Designing a minibinder for a bacterial GIY-YIG domain

How can a helical binder grip a site that mixes greasy side chains with polar backbone? On this bacterial GIY-YIG domain-containing protein, the site spans strands, loops and neighbouring helices, and covering its polar groups costs them their hydrogen bonds to water.

Target: MSWFLYLVQGKDSSLYTGITTDIQRRVKEHNQKKGAKALRGKLPVKLVYQEVFSDKISAAKREIEIKKLRREEKLELIGAVAQW

Starting binder, 88 residues: DKKKFLKAVEKLLKRYADELKEKGWSEEDIKELFDFLKRMAEKRGGESPEERFFAKILVQTILRQAVKQPKDPNFRKAIESLKKDFLQ

All structures here are computed, and every verdict on binding is derived from those models rather than measured. Each step makes substitutions in the binder's parent sequence, the best design so far.

1. Binder Tyr16, in helix 1, has no stable contact with the target. Will Tyr16Glu let the binder engage more strongly? Prediction: No, about as strongly. Glu16 makes no stable contact either, which probably explains the indifference. The parent sequence stays.

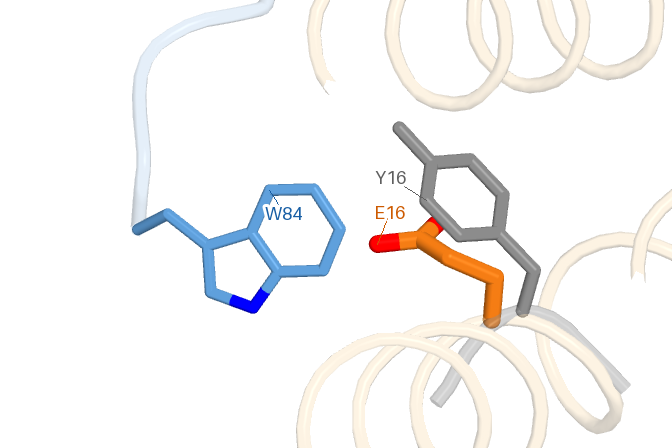
Tyr16Glu near target Trp84, with the old side chain gray, the new one orange and target residues blue. Throughout, dashed lines are the polar contacts of just the one model drawn; the text counts only contacts that most of the models share.

2. Binder Arg15, in helix 1, grazes target Trp84. What is the impact of Arg15Val? Prediction: Binding strength is essentially unaffected. The shorter valine loses that touch, which apparently contributes little. The substitution is not kept.

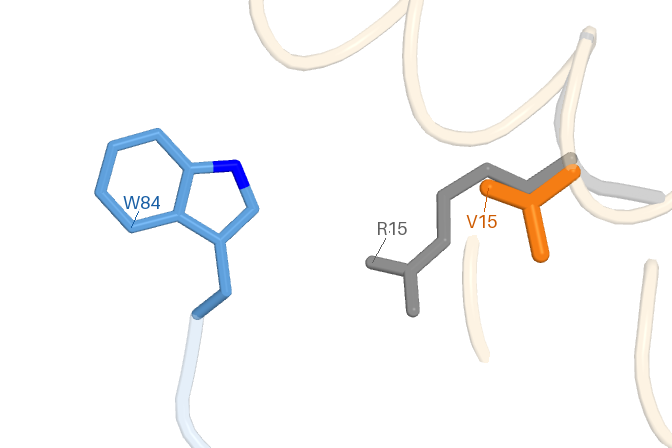
Arg15Val with target Trp84.

3. Binder Gln60, in helix 3, lies against target Val81 and Trp84 and hydrogen-bonds to the Val81 backbone, while Arg15 brushes Trp84. What happens with Arg15Lys + Gln60Ile? Prediction: Binding increases, and this becomes the parent sequence. Ile60 gives up the hydrogen bond but keeps both packing partners, and Lys15 has no lasting contact. A branched, less polar side chain may suit this greasy patch, though neither substitution is tested alone.

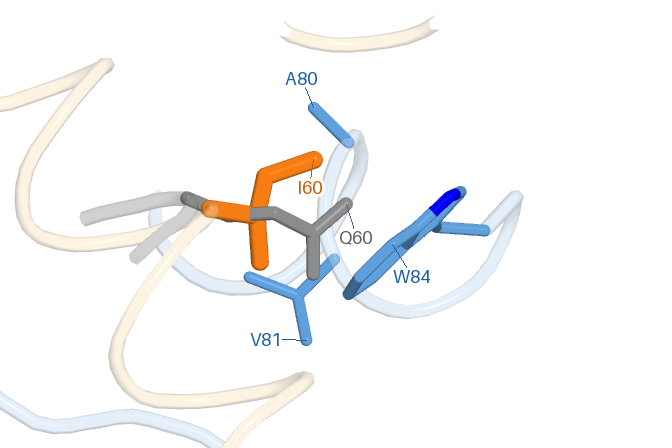
Gln60Ile with target Ala80, Val81 and Trp84.

4. Binder Arg44, in helix 2, skims target Gln24, and Leu58, in helix 3, rests on target Gln50. Will Arg44Lys + Leu58Ile strengthen the grip? Prediction: No, it stays about the same. Lys44 loses a marginal contact and Ile58 still meets Gln50, so these conservative swaps seem to alter little. Neither is kept.

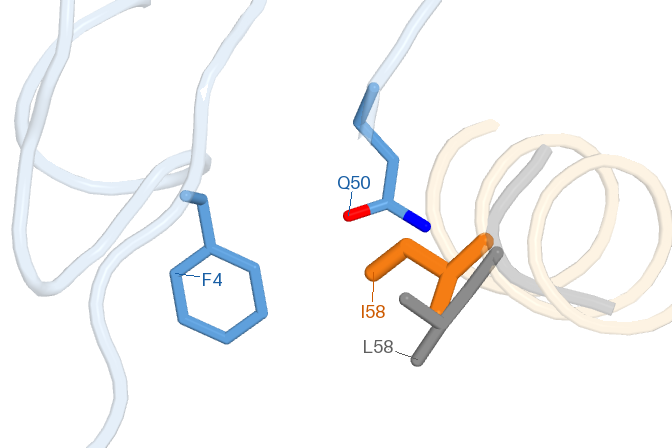
Leu58Ile with target Phe4 and Gln50.

5. Binder Phe53, in helix 3, only just reaches target Leu47. What is the impact of Phe53His? Prediction: Binding strength increases, giving a new parent sequence. His53 hydrogen-bonds to the Leu47 backbone. The likely benefit is that histidine keeps a flat ring while offering the strand a polar partner, which phenylalanine cannot do.

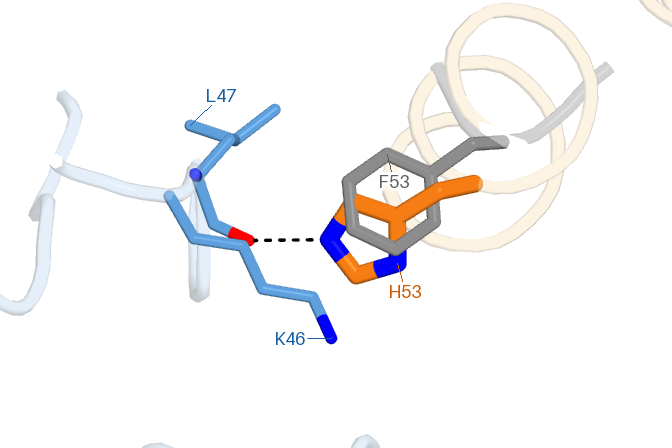
Phe53His with target Lys46 and Leu47.

6. Binder Ile57, in helix 3, sits on target strand residues Leu47, Val48 and Tyr49. What happens with Ile57Leu? Prediction: Binding decreases, so Ile57 stays. Leucine trades Tyr49 for target Val81, and binder Thr61 loses a hydrogen bond to target Gln50. Since these side chains are isomers, shape is the likely cause: branching next to the backbone may fit the strand better.

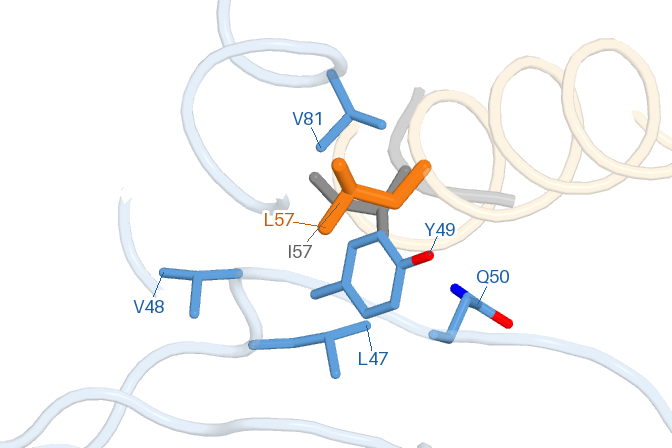
Ile57Leu with target Leu47, Val48, Tyr49, Gln50 and Val81.

7. Binder Asn74, in helix 4, lightly touches target Ser54. Will Asn74Tyr let the binder engage more strongly? Prediction: No, about as strongly. The ring finds no stable partner, suggesting a peripheral position. The parent sequence is unchanged.

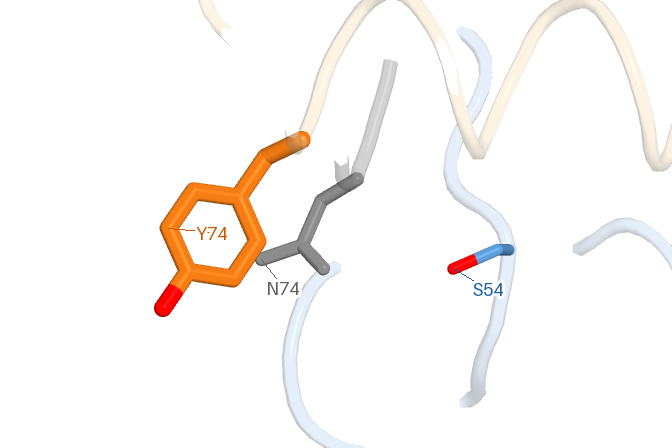
Asn74Tyr with target Ser54.

8. Binder Ile60 lies against target Val81 and Trp84, and Asn74 grazes target Ser54. What is the impact of Ile60Thr + Asn74Ser? Prediction: Binding strength holds roughly level. Thr60 keeps Val81 and hydrogen-bonds to Trp84, while Ser74 makes no lasting contact. Threonine shares isoleucine's branching, and its hydroxyl may compensate for lost packing. The pair is not kept.

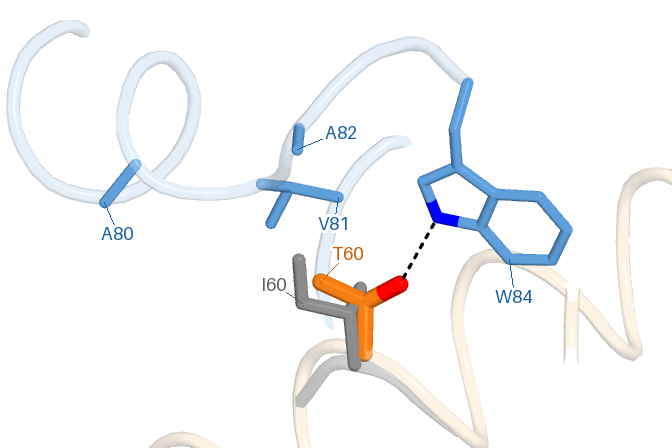
Ile60Thr with target Ala80, Val81, Ala82 and Trp84.

9. Binder Ile57 covers target Leu47, Val48 and Tyr49. What happens with Ile57Val? Prediction: Binding stays put, as does the parent sequence. Valine loses Val48 but holds Leu47 and Tyr49. Together with step 6, this suggests that the branch beside the backbone matters more than the extra carbon.

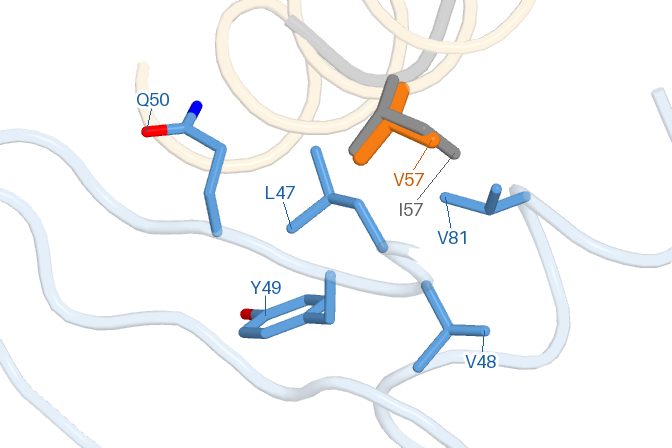
Ile57Val with target Leu47, Val48, Tyr49, Gln50 and Val81.

10. In binder helix 3, Glu51 has no stable contact, while Phe54 spreads across target Ile23, Gln24, Val27 and Leu47. Will Glu51Thr + Phe54Asn let the binder engage more strongly? Prediction: Yes, more strongly, and both enter the parent sequence. Thr51 brushes Gln24. Asn54 keeps only Leu47 of those partners, but a backbone hydrogen bond links it to target Gln50. Binder Ile57 also gains Gln50, and Leu58 gains target Phe4. Shedding the ring may let the helix settle against the strands, although the two substitutions cannot be credited separately.

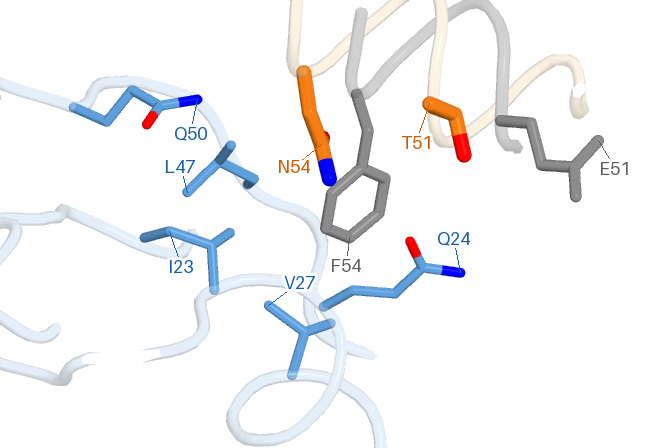
Glu51Thr + Phe54Asn with target Ile23, Gln24, Val27, Leu47 and Gln50.

11. Binder Thr61, in helix 3, meets target Tyr49 and hydrogen-bonds to the Gln50 backbone. Ser81, in binder helix 4, hydrogen-bonds to target Ser2 and rests on Ser54. What is the impact of Thr61Ala + Ser81Asn? Prediction: Binding strength decreases, and both are discarded. Ala61 touches Gln50 but has no hydroxyl to bond with it, while Asn81 shifts its hydrogen bond to the target Met1 backbone. Binder Leu58 and Ile62 also lose target Val52. Either missing hydroxyl could be responsible.

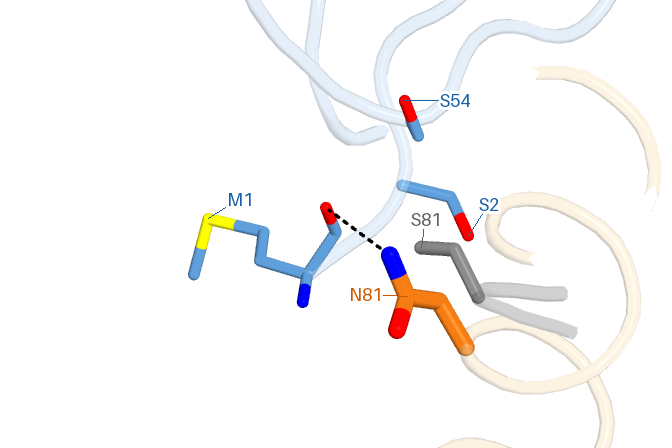
Ser81Asn with target Met1, Ser2 and Ser54.

12. Binder Lys15 now lies on target Trp84, and Arg64, in helix 3, on target Ala80. What happens with Lys15Tyr + Arg64Phe? Prediction: Binding stays about level. Tyr15 keeps Trp84 and Phe64 adds target Val81, but binder Asn54 and Ile57 lose their links to target Gln50. Gains and losses may cancel. The parent sequence stays.

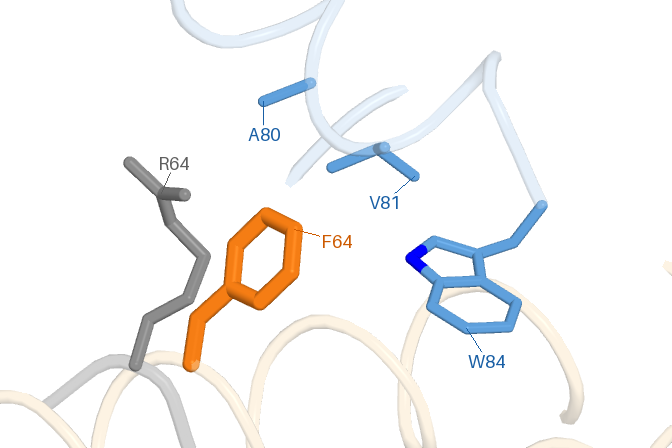
Arg64Phe with target Ala80, Val81 and Trp84.

13. Binder Ala8, in helix 1, makes no lasting target contact. Will Ala8Arg let the binder engage more strongly? Prediction: No, less strongly, so Ala8 stays. Arg8 reaches target Trp84, but binder Lys15 loses it, and contacts around target Gln50 rearrange. The long side chain may simply displace a neighbour, though similar changes at Gln50 come without a net penalty in step 12, leaving the cause uncertain.

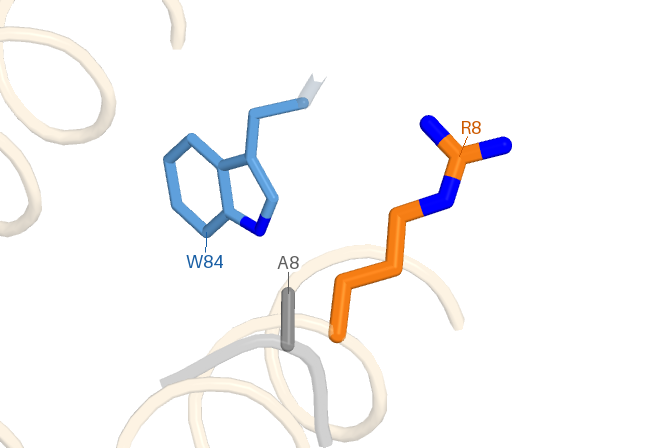
Ala8Arg with target Trp84.

14. Binder Lys68, in helix 3, has no stable target contact. What is the impact of Lys68Glu? Prediction: Binding strength decreases, and Lys68 is retained. Glu68 has no such contact either, so contacts do not explain the result. Charge reversal could act at a distance or within the binder.

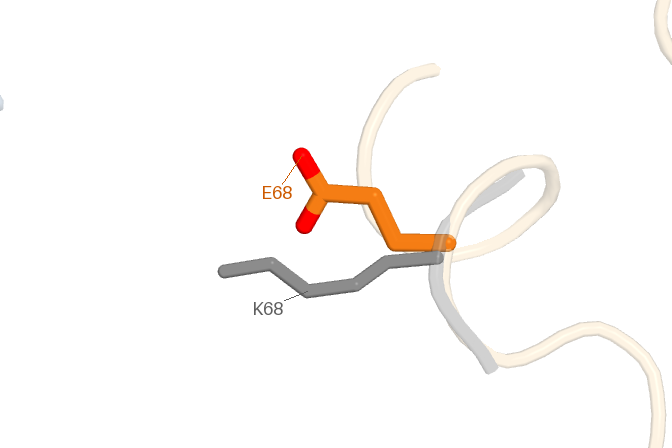
Lys68Glu, with no target residue near enough to draw.

15. In binder helix 3, Glu50 skims target Gln24 and Val27, while Ile57 now nestles among target Leu47, Val48, Tyr49, Gln50 and Val81. What happens with Glu50Lys + Ile57Trp? Prediction: Binding decreases sharply, and the pair is dropped. The model cannot place the binder reliably. Tryptophan is probably too bulky for a spot that discriminates even against leucine, but the charge reversal may contribute.

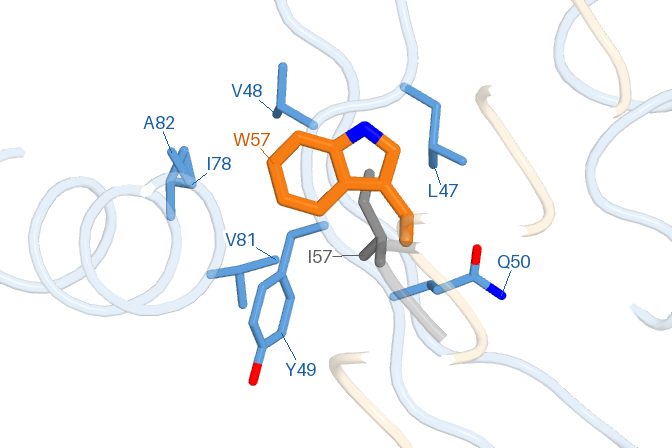
Ile57Trp with target Leu47, Val48, Tyr49, Gln50, Ile78, Val81 and Ala82.

16. Binder Leu58 contacts target Phe4, Gln50 and Val52, and Ala78, in helix 4, sits against target Val52 and Phe53. Will Leu58Arg + Ala78Gln let the binder engage more strongly? Prediction: No, far less strongly. No trustworthy arrangement of the complex emerges, and neither substitution is kept. Both put longer, polar side chains into largely hydrophobic surroundings, so either could disrupt the fit.

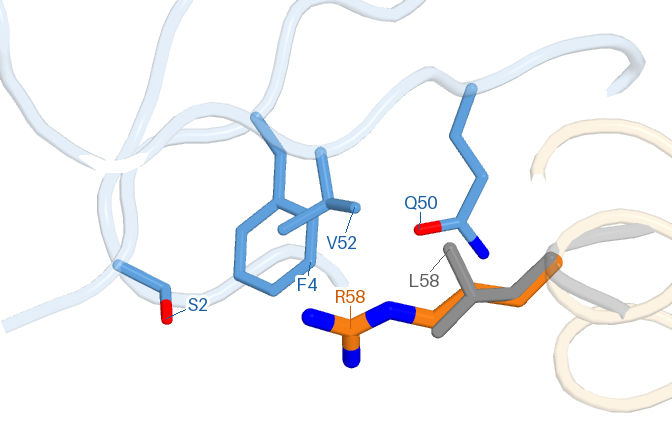
Leu58Arg, overlaid on the earlier design's pose, with target Ser2, Phe4, Gln50 and Val52.

17. Binder Ala78 presents just a methyl group to target Val52 and Phe53. What is the impact of Ala78Leu? Prediction: Binding strength falls steeply, so Ala78 stays. Leucine touches the same partners, but binder Ser81 loses its backbone hydrogen bond to target Ser2 and its packing on Ser54. Extra bulk probably wedges helix 4 away, which would also fit the glutamine in step 16.

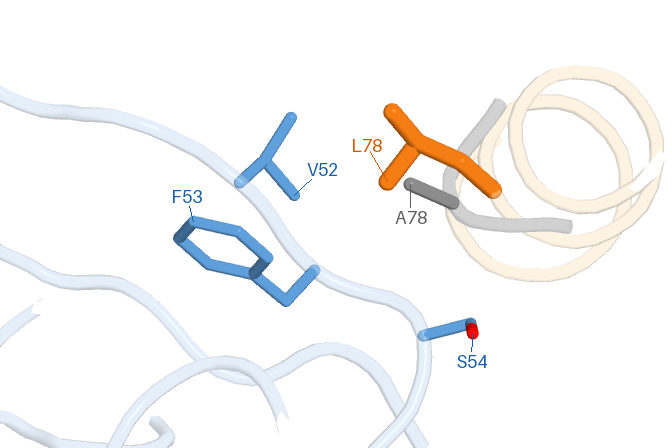
Ala78Leu with target Val52, Phe53 and Ser54.

18. Binder Lys7, in helix 1, has no lasting target contact. What happens with Lys7Ala? Prediction: Binding stays put. Ala7 is likewise out of contact, so this side chain seems dispensable for the interface. The parent sequence is unchanged.

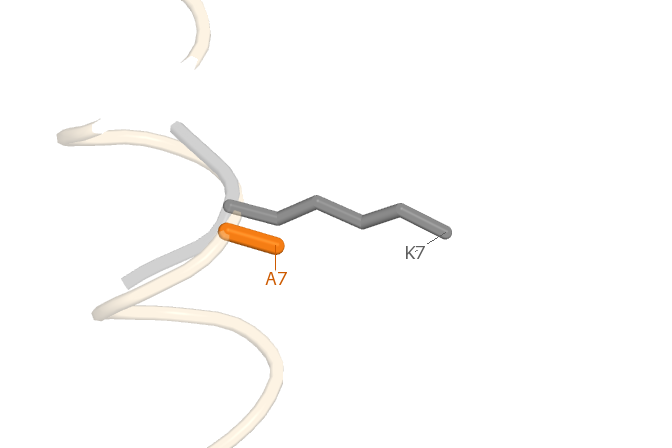
Lys7Ala, with no target residue within drawing range.

The best design is the one from step 10, carrying Arg15Lys + Glu51Thr + Phe53His + Phe54Asn + Gln60Ile. It is predicted to bind far better than the starting binder, with a confidently modelled interface.

Final binder: DKKKFLKAVEKLLKKYADELKEKGWSEEDIKELFDFLKRMAEKRGGESPETRHNAKILVITILRQAVKQPKDPNFRKAIESLKKDFLQ

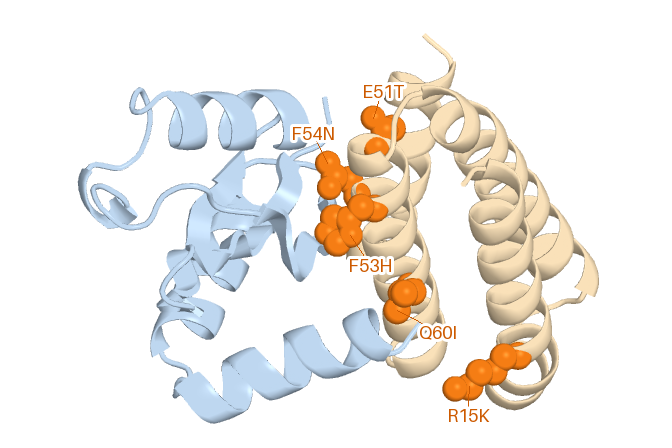
The final complex, with the target pale blue, the binder pale orange and side chains that differ from the start shown as orange spheres.

What does this target want from a binder? Along the target strand from Leu47 to Phe53, the predictions favor close packing combined with backbone hydrogen bonds. Binder helix 3 supplies histidine at 53, isoleucine or valine at 57, and leucine or isoleucine at 58. Asn54, favored together with Thr51, and the hydroxyl of Thr61 add polar links. Isoleucine or threonine at binder position 60 suits target Val81 and Trp84, with binder Leu12, Lys15 and Lys56 also lining that tryptophan.

In binder helix 4, the predictions favor a tiny Ala78 against target Val52 and Phe53, with Ser81, Leu82 and Asp85 hydrogen-bonding to target Ser2. They disfavor bulk at binder position 78, leucine at 57, arginine at 8 and glutamate at 68. Tryptophan at 57, arginine at 58 and removal of the hydroxyls at 61 and 81 also look risky, though each appears only in a pair. The substitutions tried at binder positions 7, 16, 44 and 74 bring no predicted gain.